# Design review: a helical minibinder against a DksA/TraR zinc finger protein

The target was a bacterial protein containing a DksA/TraR C4-type zinc finger domain; the sequence used may represent only part of it.

Target sequence: MDLEEREELKREILNEMELQENQIESLKKSVKPVAPDNAIGRLTRMEAIGSKAVSEASLNSSRIKLAKLGIALEKIDDPGFGVCIRCSSPIPKGRILLLPESVVCVPCAEAK

Starting binder, 69 residues: SEEDQEKLVKTYREIRRQFNDAMRAVLKKGDDSGENMMILSMLIMRKQMATDYFVAELDRMIAEAAAQQ

Predicted structure:
Amino acid sequence: MDLEEREELKREILNEMELQENQIESLKKSVKPVAPDNAIGRLTRMEAIGSKAVSEASLNSSRIKLAKLGIALEKIDDPGFGVCIRCSSPIPKGRILLLPESVVCVPCAEAK
Amino acid sequence: SEEDQEKLVKTYREIRRQFNDAMRAVLKKGDDSGENMMILSMLIMRKQMATDYFVAELDRMIAEAAAQQ
Repeated sequence: MDLEEREELKREILNEMELQENQIESLKKSVKPVAPDNAIGRLTRMEAIGSKAVSEASLNSSRIKLAKLGIALEKIDDPGFGVCIRCSSPIPKGRILLLPESVVCVPCAEAK
Repeated sequence: SEEDQEKLVKTYREIRRQFNDAMRAVLKKGDDSGENMMILSMLIMRKQMATDYFVAELDRMIAEAAAQQ
């Protein structure tokens, strides 16, 4: 991966991290208790309860992704960036571009 | 082929950009209504589904190419 490609990937990682950070802050608000209601609020509360459950799952996923992206950003300038942590083989460039937070090559990703 | 892999990656990066723009618009409103949070959560989920699809397709192409060497 040349310098220009690496700098573009850094920008993409930073953009993804900023988005994840903003998502986390917004989702934290939606996991708070929903206020008690009347009959109209009961319908709104059912939608809010469903949204709360989805928001909690999204919050956990976002925190995990943010952490992995942070590690990728710290390592992107290191000589070992793009090397599979399991087998030390190069991770294909296309896989790095799709999943910059990935630490495994294709064979290791498919292994059980 | 390598050309097909590059096209797939380019397509995904454009789709990711579109998802990110939509999500930023929802986040910029700063509105924590149930409707806006449902839209945000749906965008997050659909973005992850698209990512899973493109990663699986790319991994298949890479494995196939390696087997032909």

The largely helical target site included an acidic patch at Glu12 and Glu16, a mostly polar stretch from Leu19 to Ser30, and a hydrophobic patch around Leu98, with Arg95 nearby. The binder met it with two helices and their connecting loop. All structures were predictions, and each effect on binding was computed from them rather than measured. Every variant carried binder mutations made on the parent sequence, meaning the best design at that point, and was compared with it.

## 1. E14I/M37Q

E14I/M37Q left predicted binding essentially unchanged. Binder position 14, in the first helix, made no lasting target contact as either residue. In the second helix, Gln37 exchanged methionine's packing against target Ser26 and Ser30 for a hydrogen bond to Ser26, apparently an even trade.

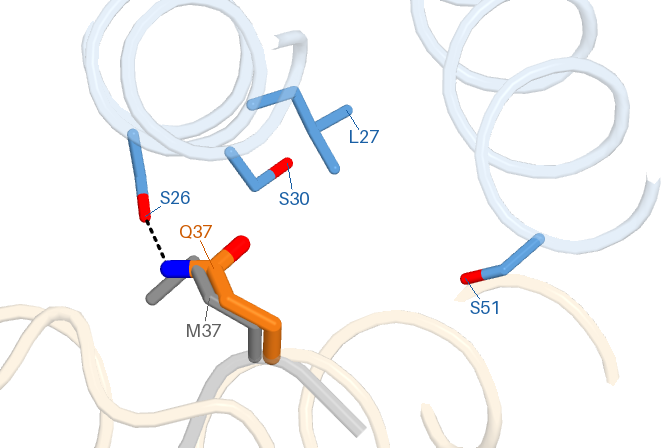
M37Q near target Ser26 and Ser30, with the old side chain gray, the new one orange and target residues blue. Dashes in these pictures mark polar contacts in a single prediction; the discussion ignores those that don't recur across predictions.

## 2. R16Y/M23Y/M37T

Predicted binding was far weaker with R16Y/M23Y/M37T. The binder could not be placed reliably, so its new contacts were unknown. Losing the salt bridge from binder Arg16 to target Glu12 may have contributed, as may replacing both interface methionines.

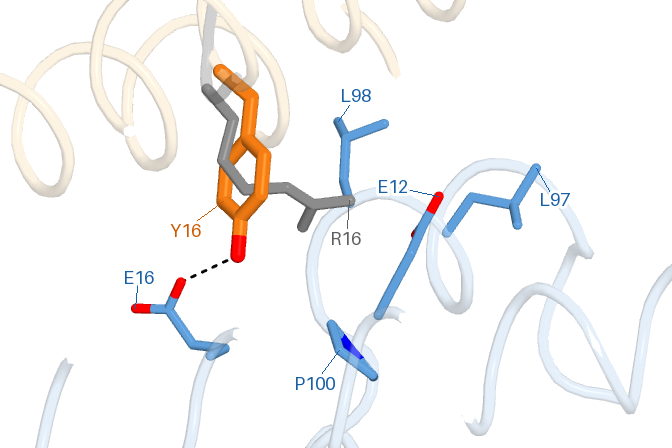
R16Y beside target Glu12, Glu16 and Leu97.

## 3. N20Y/M23T/M37Y

N20Y/M23T/M37Y scored about level with the parent sequence. Binder Tyr20 kept the hydrogen bond to target Glu16 and extended its packing to Asn15, while Tyr37 covered the same serines as methionine. The smaller Thr23 only grazed target Leu19 and Asn22, possibly cancelling gains elsewhere.

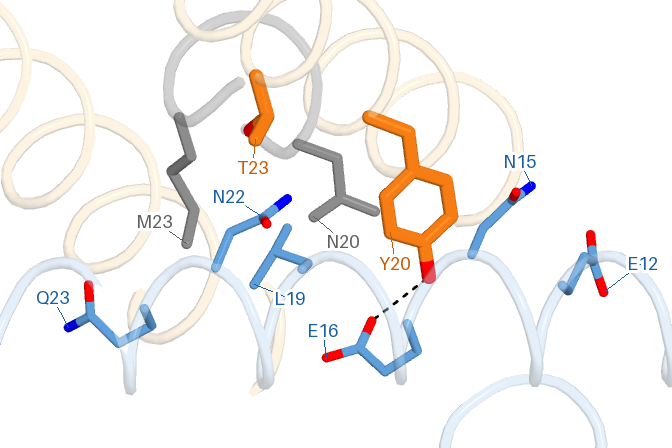
N20Y and M23T with target Asn15, Glu16, Leu19 and Asn22.

## 4. R13N/K47H

R13N/K47H was predicted to destabilize the complex. Binder Arg13 and Lys47 had formed salt bridges with target Glu12 and Glu16, respectively, and their shorter replacements kept neither. Binder Arg16 also lost its bridge to Glu12. The acidic patch seemed to need long, positively charged partners.

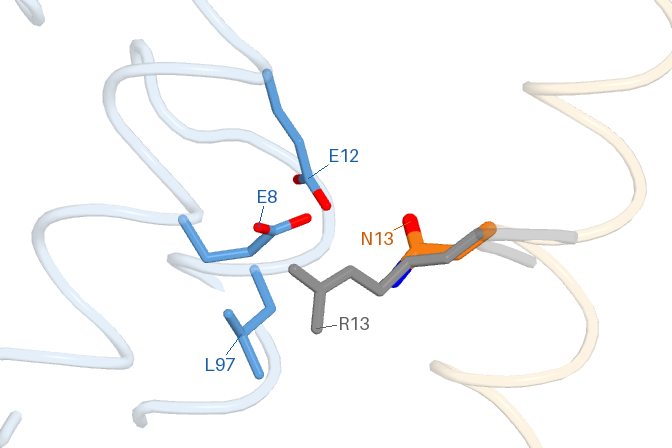
R13N near target Glu8, Glu12 and Leu97.

## 5. F54W/D59W

F54W/D59W was computed to be unfavorable. Binder position 54 still only brushed target Leu98. Trp59 lay against target Pro92, Val106 and Pro107 but gave up aspartate's salt bridge to Arg95, and packing by binder Val9, Leu58 and Ile62 thinned. Aromatic bulk apparently did not repay those losses.

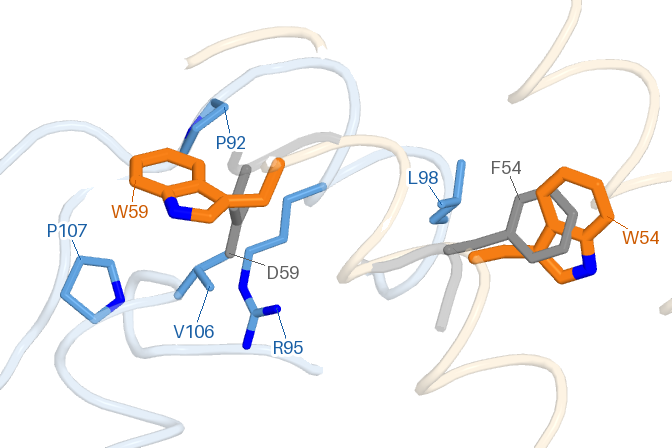
D59W and F54W with target Pro92, Arg95, Leu98 and Val106.

## 6. L27S/I44S

L27S/I44S made no appreciable difference to predicted binding. Binder Ser27 lost leucine's contact with target Asn22 and Gln23, while Ser44 replaced packing against target Gln23 and Ser58 with a hydrogen bond to Gln23. New contacts elsewhere, including a salt bridge from binder Arg24 to target Glu18, may have compensated.

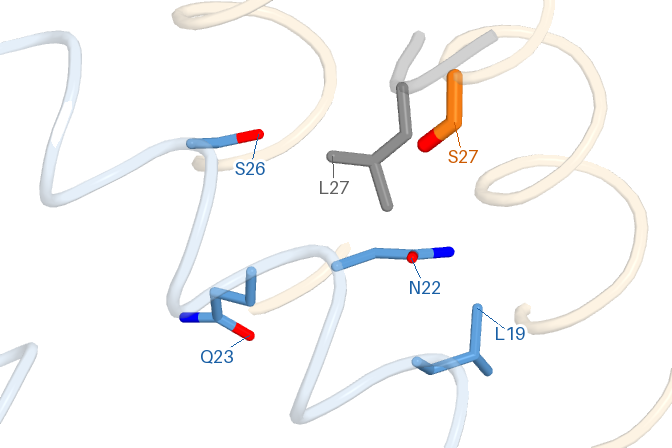
L27S beside target Asn22 and Gln23.

## 7. R16N/F54Y

Predicted binding was reduced by R16N/F54Y. Binder Asn16 lost arginine's salt bridge to target Glu12 and scarcely reached Glu16. Position 54 remained marginal against target Leu98, making the missing charge the likelier cause, although the mutations were not separated.

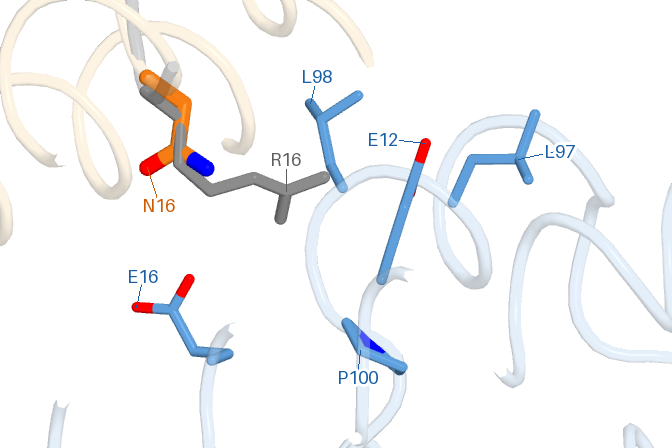
R16N near target Glu12 and Glu16.

## 8. N20I/L58N

N20I/L58N was computed to be roughly neutral. Binder Ile20 retained contact with target Leu19 but could not hydrogen-bond to Glu16. Binder Asn58 kept target Leu98 while losing Gly94 and Arg95. Added polar contacts from binder Arg16 and Arg24 perhaps offset these losses.

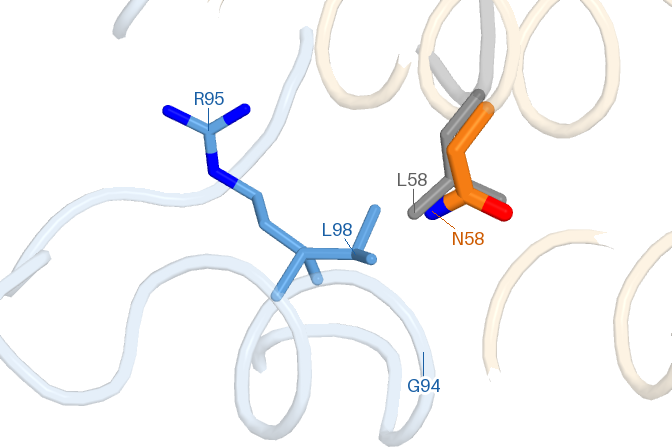
L58N with target Gly94, Arg95 and Leu98.

## 9. N20K/D32Y/V55F

N20K/D32Y/V55F was far inferior by the score. No dependable binding arrangement emerged, so contacts could not explain the result. Binder Val55 had rested against target Leu98 and Leu99, where phenylalanine might have fitted poorly, but either other mutation could have been responsible.

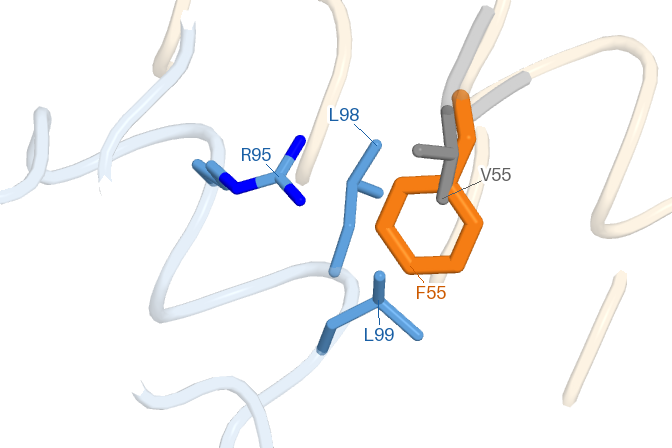
V55F, overlaid on the parent sequence's pose, near target Arg95, Leu98 and Leu99.

## 10. M23I/M37Q/R46L

Predicted binding was stronger with M23I/M37Q/R46L, which became the parent sequence. Binder Ile23 preserved packing against target Leu19 and Gln23 with a less flexible side chain. Gln37 hydrogen-bonded to target Ser26 and Ser30, its amide plausibly suiting their hydroxyls. Binder position 46 made no persistent target contact before or after. Since M37Q had brought no gain alongside E14I, it could not be credited alone.

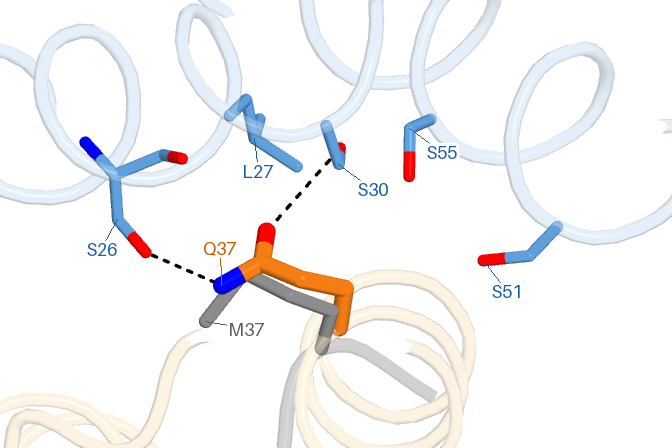
M37Q beside target Ser26, Leu27 and Ser30.

## 11. L27K/F54S/D59P

L27K/F54S/D59P was predicted to destabilize the complex severely. The binder's placement became uncertain. Proline at binder position 59 removed the charge that had paired with target Arg95 and may have disrupted the second helix, while losing Phe54 could have loosened the binder's own packing.

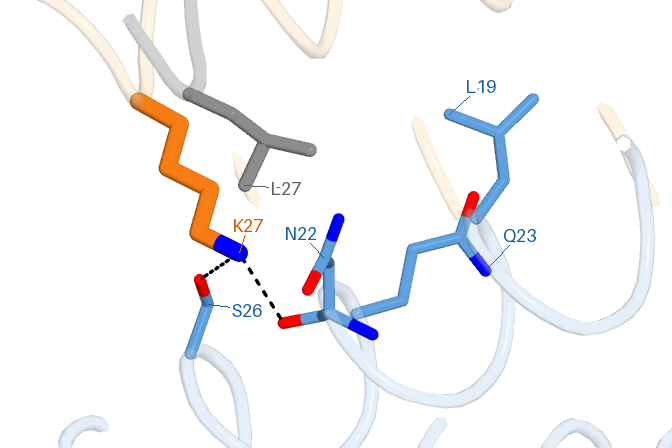
L27K near target Asn22, Gln23 and Ser26.

## 12. I23M/Q37M

The reversion I23M/Q37M reduced predicted binding. Binder Met23 touched the same residues as isoleucine, but Met37 merely leaned on target Ser26, without glutamine's hydrogen bonds. Because binder Leu46 remained, the earlier gain appeared to depend on Ile23, Gln37 or both.

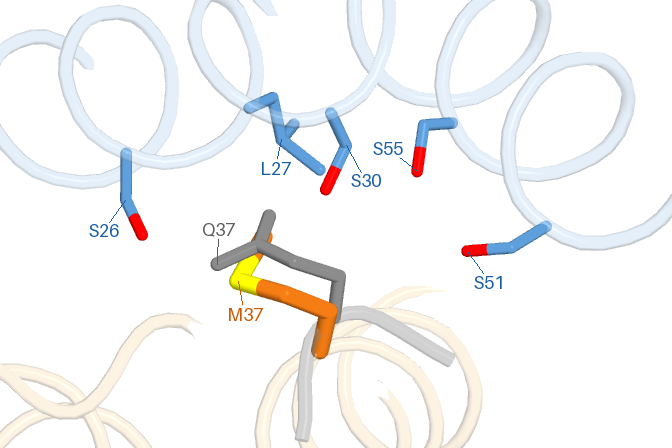
Q37M with target Ser26, Ser30 and Ser51.

## 13. S41W/V55W

S41W/V55W was inferior to the parent sequence by the score. Binder Ser41 had touched target Val54 and hydrogen-bonded to Ser55, whereas Trp41 found no stable partner, and neighboring binder residues lost packing. Binder Trp55 added contacts with target Arg95 and Ser102, but the large rings may have prevented the helix from seating closely.

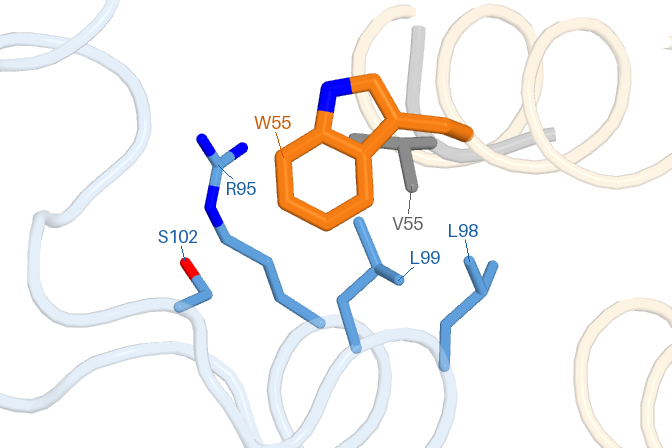
V55W among target Arg95, Leu98, Leu99 and Ser102.

## 14. D32V/K47I

With D32V/K47I, predicted binding was weaker. Val32, in the binder's loop, still touched target Lys29 but lost aspartate's salt bridge to it. Binder Ile47 gave up lysine's bridge to target Glu16 and gained nothing in return. Either lost charge pair could have accounted for the decline.

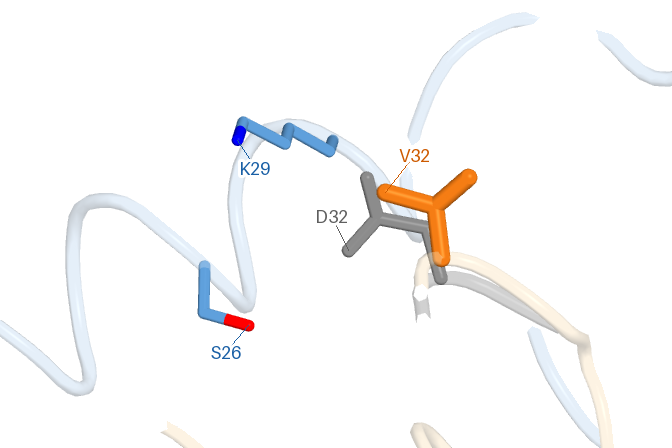
D32V near target Ser26 and Lys29.

## 15. Y12W/L27Q/V55I

The computed effect of Y12W/L27Q/V55I was unfavorable. Binder Trp12 and Ile55 kept their partners in the hydrophobic patch, and Gln27 gained a hydrogen bond to target Asn22 while leaving Gln23. However, binder Ile23 lost its packing against target Leu19 and Gln23, as did binder Asp32 against target Lys29, suggesting a looser fit near the loop.

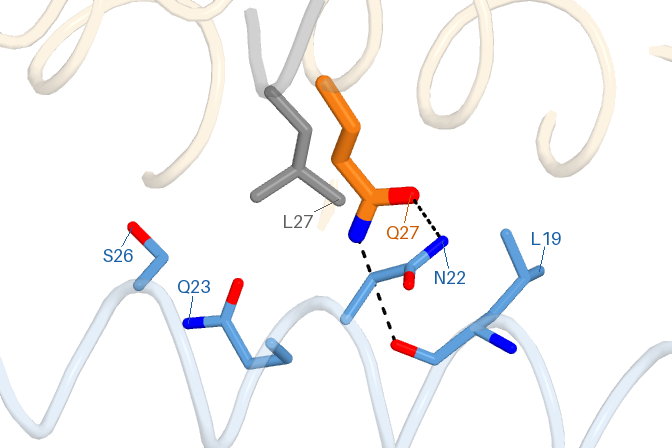
L27Q beside target Leu19, Asn22 and Gln23.

## 16. N20L/L40K

N20L/L40K sharply reduced predicted binding. The modelled complex was too uncertain to show new contacts. Binder Leu40 had packed against target Leu27, so lysine may have put a charge in a nonpolar spot. Binder Leu20 could not keep the hydrogen bond to target Glu16, though that loss had been tolerated in variant 8.

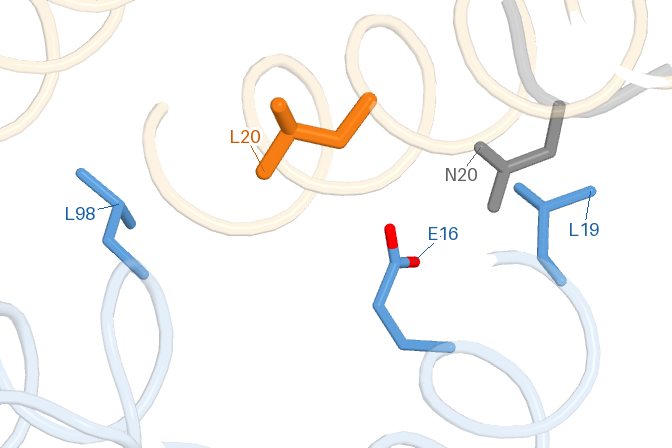
N20L, overlaid on the parent sequence's pose, with target Glu16, Leu19 and Leu98.

## 17. I23R/Q37M

I23R/Q37M gave weaker predicted binding. Binder Arg23 gained a salt bridge to target Glu16 and a hydrogen bond to Gln23, but binder Asn20 lost its bond to Glu16, and Met37 could not replace glutamine's bonds to the target serines. Binder Lys47 also sat close to the like-charged target Lys65. Together these costs may have outweighed the new bridge.

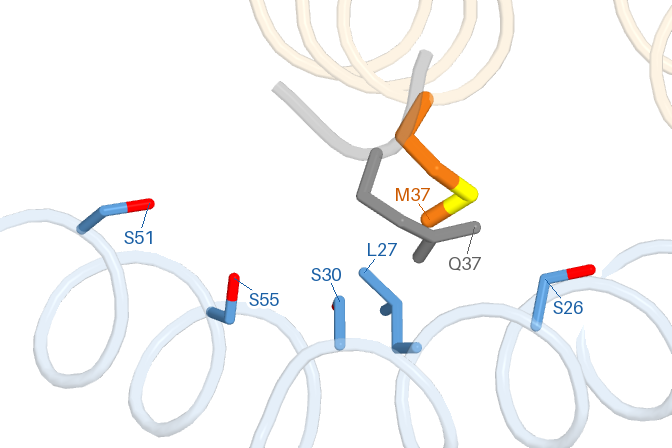
Q37M near target Ser26, Leu27 and Ser30.

## 18. Q5D/S41V

Q5D/S41V improved predicted binding and was kept. Binder position 5 had no sustained target contact in either form. Val41 gave up serine's hydrogen bond and packed against target Val54 and Ser55. A compact nonpolar side chain plausibly fitted where tryptophan had not, although an indirect contribution from Q5D remained possible.

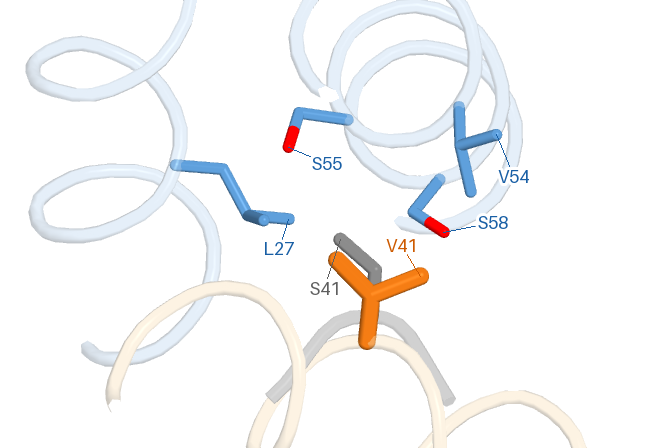
S41V beside target Leu27, Val54 and Ser55.

## The resulting design and the target's preferences

The best design was variant 18, which carried Q5D/M23I/M37Q/S41V/R46L. It was far superior to the starting binder by the score, and its interface was predicted with confidence.

Final sequence: SEEDDEKLVKTYREIRRQFNDAIRAVLKKGDDSGENQMILVMLIMLKQMATDYFVAELDRMIAEAAAQQ

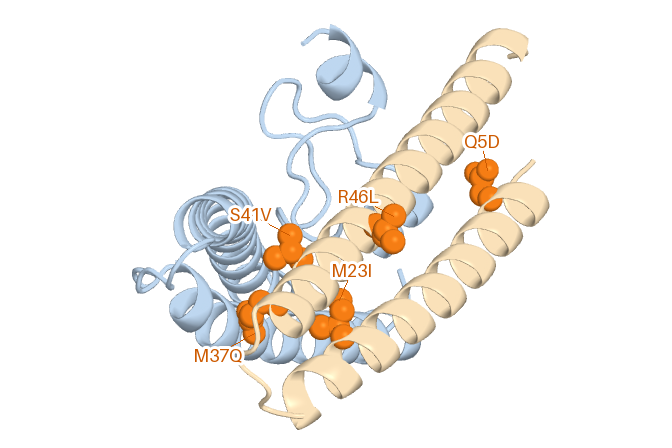
The whole final complex, with the target pale blue, the binder pale orange and side chains that differ from the start as orange spheres.

The predictions favored complementary charges: binder Arg13, Arg16 and Lys47 facing the target's Glu12 and Glu16 patch, binder Asp32 facing target Lys29, and binder Asp59 facing target Arg95. Every variant that removed one had weaker predicted binding, though always alongside other mutations. Binder Val9, Tyr12, Val55 and Leu58 supplied hydrophobic cover around target Leu98, with binder Ile62 against target Pro92 and Val106.

Elsewhere on the binder, the predictions favored aliphatic Ile23, Leu40 and Val41 together with a hydrogen-bonding Gln37, while positions 20, 27, 44 and 58 tolerated some substitutions. With the same caution about combined mutations, they argued against larger side chains at 55, tryptophan at 41, lysine at 40 and proline at 59, and against adding contacts at the expense of existing salt bridges or neighboring packing.